Redesigning a minibinder against YceD

The target was the large ribosomal RNA subunit accumulation protein YceD from Pseudomonadota.

Target sequence: MLETLPKLVHPQHLAVKGRVLKGQVAITELSEHLCDNLSSTDGYVQIDWKFILNNKKRPIISGLVQTQLQMLCQRCLTPAVITVETKVALVVFTEEPSQYEELPPDYETIILPNKPVPLLTLIENELILALPIVAKHEICPTNRFQMQEEVEEVIEEKDENPFISALAKLK

Starting binder: QKSRKSKSSYSRALFRRLIARALKRFNKKIGRYGGDGDDAEANFHHFFRKFFYIFYRYKYYKNAIKDEEYDDFD

Here is the predicted structure of the unmutated complex.
Amino acid sequence: MLETLPKLVHPQHLAVKGRVLKGQVAITELSEHLCDNLSSTDGYVQIDWKFILNNKKRPIISGLVQTQLQMLCQRCLTPAVITVETKVALVVFTEEPSQYEELPPDYETIILPNKPVPLLTLIENELILALPIVAKHEICPTNRFQMQEEVEEVIEEKDENPFISALAKLK
Amino acid sequence: QKSRKSKSSYSRALFRRLIARALKRFNKKIGRYGGDGDDAEANFHHFFRKFFYIFYRYKYYKNAIKDEEYDDFD
Repeated sequence: MLETLPKLVHPQHLAVKGRVLKGQVAITELSEHLCDNLSSTDGYVQIDWKFILNNKKRPIISGLVQTQLQMLCQRCLTPAVITVETKVALVVFTEEPSQYEELPPDYETIILPNKPVPLLTLIENELILALPIVAKHEICPTNRFQMQEEVEEVIEEKDENPFISALAKLK
Repeated sequence: QKSRKSKSSYSRALFRRLIARALKRFNKKIGRYGGDGDDAEANFHHFFRKFFYIFYRYKYYKNAIKDEEYDDFD
């Protein structure tokens, strides 16, 4: 069987069976909003996720997401290849707990219904969280020219409050 | 009560949790690096892009919880 990733996953069912999902998706399958932050959408995102139950019978999603993203360097605004390799360590709840368990340092809580959910959404959410704080070259090839454009872009985004901008577009 | 939460409420909870995770990671990275100047500005800019993405993607694909999204920034 080709290890084609399923479109829907049921975390509880996969965890009971101890299933491993290993495969890739094309970067072009990601949302338009994520892809709009890329200077190219060529390439793939690889995952290797294991679903298990912890000692309290909660589904655990653990593993790796790996890709190379082509993003504009935030200093010079020319393309840079950003290697993303991020660990996934999620404890799945079906509703917000009134009191959180003590979790290992790398684990995070996610709330999903006890039903099939889109795998691509889970992958994209982990990619969004793993986007580099600063996408830049170690040494920029055209630093002095792009610094003026970088300042203008940053000022423009700082002037746009996400809530205010979203409200304006709704009207 | 529980059955009414099976669709719309879980979508809101999923994205609220994603926003909370994004904020926590952003705050941790700023504290961990301790950087000033260019790194601090890039971190702030990156946080707004992540938050804006999460908010817009959820709104655009679901359409179900527009008003609640604005009430819950955390």

All structures and binding effects here were computed, not measured, and may be mistaken.

The first mutant swapped arginine 49 to tryptophan and phenylalanine 55 to leucine, both in the binder's second helix. Computed binding stayed about level, so the starting design remained the running best. In a shifted pose, position 49 traded a hydrogen bond to target Asn37 for packing against target Leu131, and binder Tyr10 lost hold of target Thr94. Position 55 had no lasting contact either way.

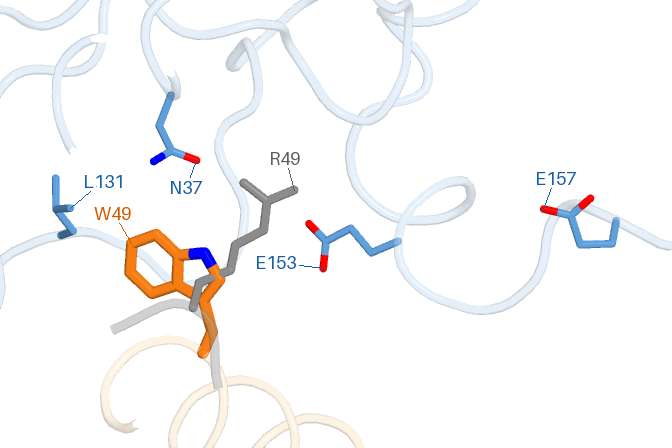
Arginine 49 to tryptophan near target Asn37 and Leu131, with the old side chain gray, the new one orange and target residues blue. Each close-up shows one of several predicted models, with close polar atoms joined by dashes; some don't hold up in repeat predictions, and the text doesn't count them.

Changing arginine 49 to proline and arginine 57 to methionine, also in helix two, left predicted binding much the same, and neither swap was kept. The binder sat differently, losing its hydrogen bond to target Asn37 and its salt bridge to Glu124. Met57 instead lay against the target's Ile128, which may have compensated.

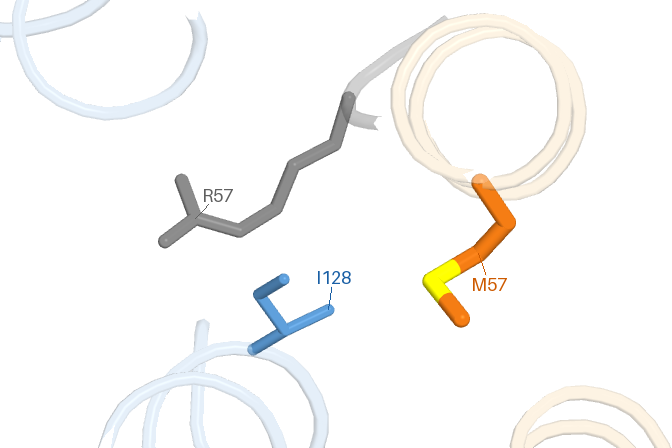
Arginine 57 to methionine beside target Ile128, with the old binder overlaid on the new pose.

Next came tyrosine 10 to glycine and alanine 22 to valine in helix one, with phenylalanine 52 to leucine in helix two. This mutant was predicted to weaken binding and was dropped. It had no reliable pose, but Tyr10 had covered target Thr94, Ile111, Leu112 and Pro113. Glycine offers no side chain for that job and tends to loosen helices, making it a plausible culprit.

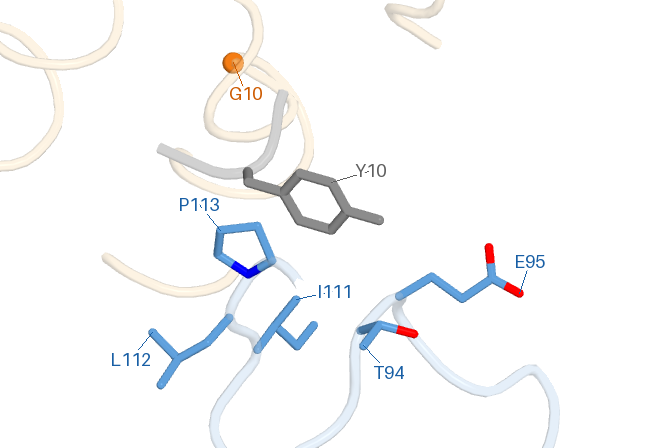
Tyrosine 10 to glycine, overlaid on the earlier pose near target Thr94, Ile111, Leu112 and Pro113.

With arginine 49 to phenylalanine, lysine 50 to isoleucine and tyrosine 53 to isoleucine, all in helix two, computed binding went up, giving a new running best. Lys50 had hydrogen-bonded to the backbone of target Ile128 and Leu131, and Tyr53 to that of His33, Leu34 and Asn37. Now Ile50 simply packed against Ile128 and Leu131, Ile53 moved onto Ile128, and Phe49 rested on Asn37. This largely greasy patch seemed to suit nonpolar partners, though no single swap could be credited.

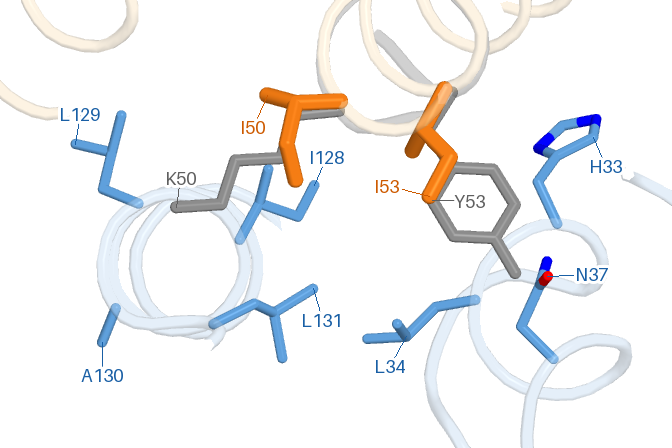
Tyrosine 53 to isoleucine and lysine 50 to isoleucine, with target His33, Leu34, Asn37, Ile128 and Leu131.

Leucine 18 to serine, isoleucine 50 to threonine and aspartate 71 to lysine touched one helix each. Computed binding fell sharply, no dependable pose emerged, and the mutant was discarded. Leu18 had lain against target Asn125 and Leu129, and Ile50 against Ile128 and Leu131, so small polar replacements probably spoiled the hydrophobic packing. Asp71 had made no stable contact.

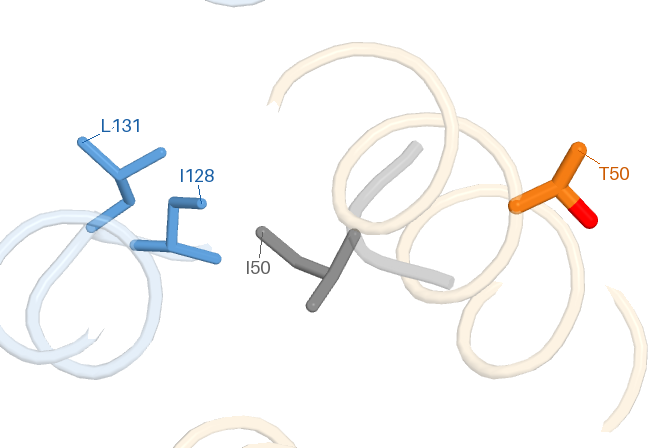
Isoleucine 50 to threonine, overlaid on the earlier pose beside target Ile128 and Leu131.

Another mutant spanning all three helices combined alanine 22 to phenylalanine, histidine 45 to arginine and phenylalanine 73 to methionine. It was predicted to strengthen binding greatly and became the running best. Ala22 had hardly reached target Leu129, whereas the larger Phe22 packed against it. Arg45 only grazed target Gln74, and position 73 remained without a firm contact. Binder Arg21, Ile53 and Ile54 also gained packing, so the benefit may have come from a closer fit overall.

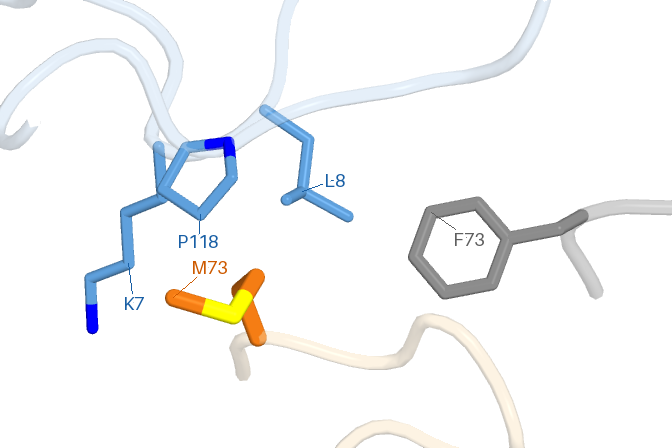
Phenylalanine 73 to methionine near target Lys7, Leu8 and Pro118, with the old binder overlaid on the new pose.

Swapping aspartate 38 to glutamate in helix two and aspartate 74 to asparagine at the binder's tail made little difference to computed binding. Neither position engaged the target before or after, and the running best stood.

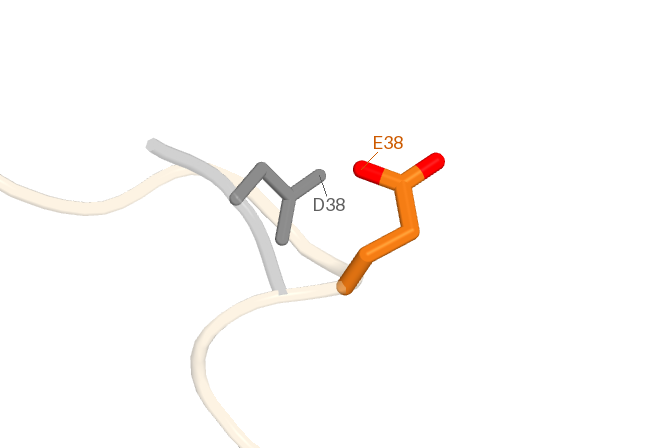
Aspartate 38 to glutamate, with the old binder overlaid on the new pose and no target residue close enough to draw.

Serine 11 to glutamate and arginine 17 to glutamine in helix one, plus asparagine 43 to leucine in helix two, were predicted to strengthen binding and were carried forward. Arg17 had formed a salt bridge with target Glu96. Gln17 instead packed against target Ile110 and Ile111 and hydrogen-bonded to the latter's backbone, a natural partner for an amide. The other two positions made little or no contact. As the pose shifted, binder Phe49 and Ile50 gained packing while Phe22 eased off target Leu129.

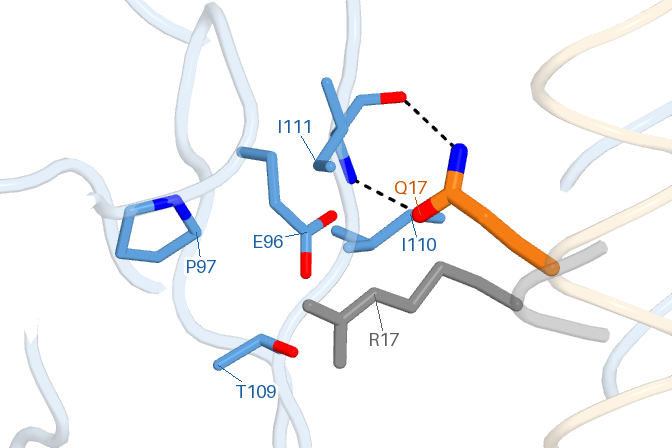
Arginine 17 to glutamine among target Glu96, Thr109, Ile110 and Ile111.

At the end of helix two and just beyond it, tyrosine 60 to isoleucine and tyrosine 61 to phenylalanine sent computed binding far down, and both were rejected. Tyr60 had no persistent contact, and Tyr61 had merely brushed target Leu120 and Thr121. Neither replacement engaged the target. The pose moved and binder Ile54 left target Ile128, but the contacts did not explain so large a loss.

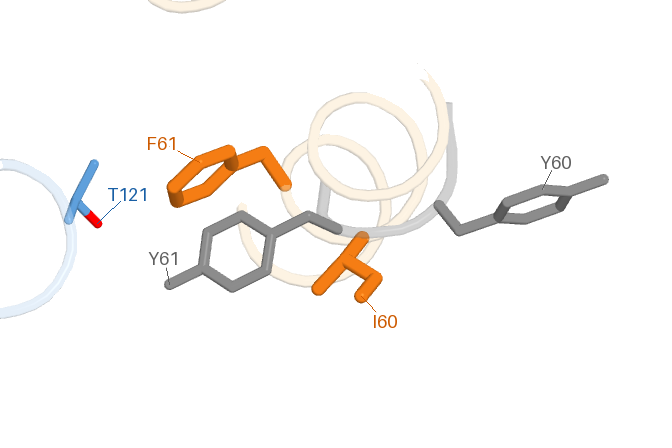
Tyrosine 61 to phenylalanine and tyrosine 60 to isoleucine near target Thr121, with the old binder overlaid on the new pose.

Arginine 21 to leucine with arginine 25 to asparagine, in helix one, was predicted to weaken binding severely and was set aside. Both arginines had paired with target Glu108 and leaned on Leu129, and Arg21 had also paired with Glu126. The mutant could not be placed reliably, probably because neutral side chains left those acidic residues without partners.

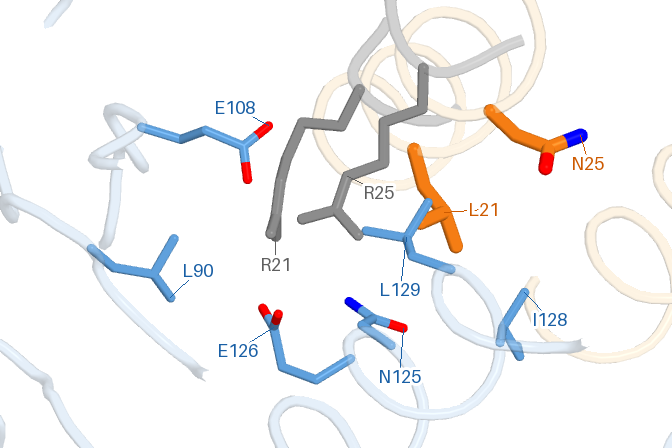
Arginine 21 to leucine and arginine 25 to asparagine, overlaid on the earlier pose near target Glu108, Glu126 and Leu129.

Computed binding barely moved with alanine 42 to methionine and lysine 59 to alanine in helix two, so the running best was unchanged. Met42 packed against target Ile133 and Val134, which alanine had only skimmed, yet this brought no evident gain. Position 59 stayed out of contact.

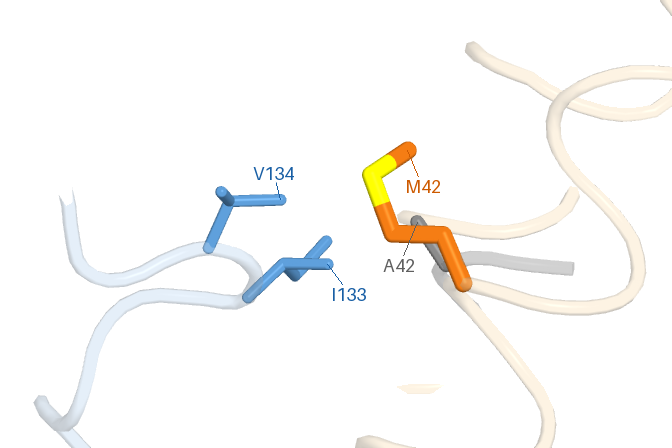
Alanine 42 to methionine beside target Ile133 and Val134.

For leucine 14 to tyrosine and leucine 18 to alanine in helix one, with leucine 43 to alanine in helix two, computed binding went down, and the swaps were not kept. Tyr14 retained the packing on target Leu112 and added a hydrogen bond to Asn125, while position 43 stayed marginal. Ala18, however, lost contact with target Asn125 and Leu129, and binder Gln17 lost its bond to the target's Ile111 backbone. As with serine earlier, a small residue at 18 seemed a poor fit.

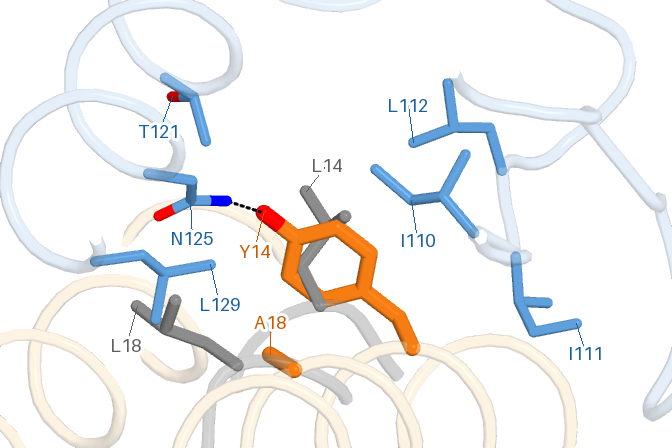
Leucine 14 to tyrosine and leucine 18 to alanine, with target Leu112, Asn125 and Leu129.

Arginine 21 to isoleucine and phenylalanine 22 to methionine in helix one came with arginine 57 to aspartate in helix two. Predicted binding weakened drastically, leaving no trustworthy pose, and the mutant was abandoned. Phe22 had been only lightly touching the target, but removing Arg21 again sacrificed its salt bridges. Asp57 also put a negative charge where arginine had paired with target Glu124, so repulsion may have added to the damage.

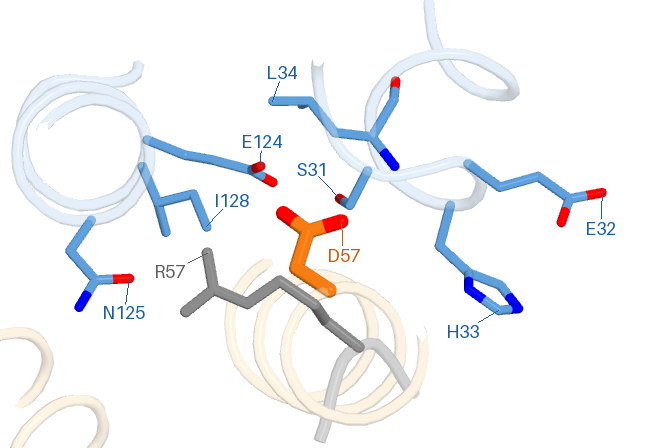
Arginine 57 to aspartate, overlaid on the earlier pose near target Ser31, Glu124 and Asn125.

Computed binding went up with tyrosine 10 to leucine in helix one and phenylalanine 52 to lysine in helix two, and this mutant took over as the running best. Unlike glycine, leucine kept a hydrophobic side chain, holding target Pro113 and Val117 while giving up Pro118. Lys52 reached target His33, which phenylalanine had not, and binder Ile65 settled against target Leu8. Either swap could have driven the gain.

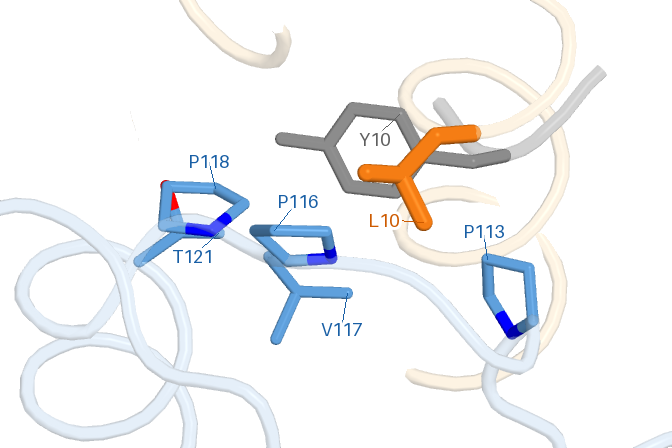
Tyrosine 10 to leucine near target Pro113, Val117 and Pro118.

Tyrosine 56 to glycine and arginine 57 to lysine in helix two, with methionine 73 to asparagine in helix three, were predicted to weaken binding and were not adopted. Gly56 replaced ring packing on target His33 with a backbone hydrogen bond. Lys57 kept the charge but not arginine's salt bridge to target Glu124 or hydrogen bond to Asn125. Position 73, which by then had been resting on target Pro116, lost that contact. These losses probably added up.

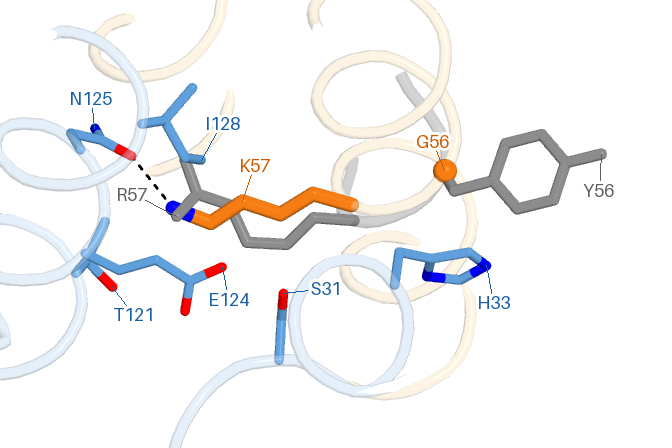
Arginine 57 to lysine and tyrosine 56 to glycine, with target His33, Glu124 and Asn125.

The best design overall was the mutant that introduced Leu10 and Lys52. It also carried Glu11, Gln17, Phe22, Leu43, Arg45, Phe49, Ile50, Ile53 and Met73, and was predicted to bind far more strongly than the start, with a confidently modelled interface.

Final binder: QKSRKSKSSLERALFRQLIARFLKRFNKKIGRYGGDGDDAEALFRHFFFIFKIIFYRYKYYKNAIKDEEYDDMD

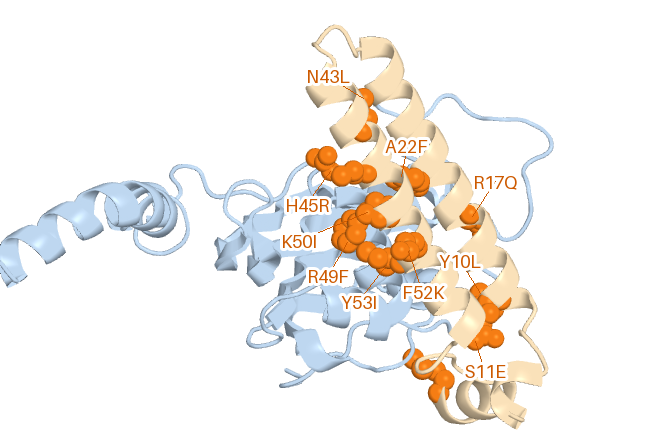
The final complex, with the target pale blue, the binder pale orange and the side chains that differ from the start as orange spheres.

The predictions favored hydrophobic cover for the target's Ile128, Leu129 and Leu131, supplied by binder Leu18, Phe22, Ile50, Ile53 and Ile54, with Phe49 nearby on target Asn37 and Met71. They also favored arginines at binder positions 21 and 25, facing the target's acidic Glu108 and Glu126. Arg57 suited target Glu124, although a methionine mutant held level in another pose. Around the edges, the preferred design put Gln17 at the target's Ile111 backbone, Leu10 on Pro113 and Val117, and Lys52 and Tyr56 against His33.

Since swaps came in groups, these assignments remain inferences. The predictions argued against small residues at binder position 18, threonine at 50, glycine at 10 or 56, neutral residues at 21, an acid at 57, and changing Tyr60 and Tyr61 together, even though that pair hardly touched the target.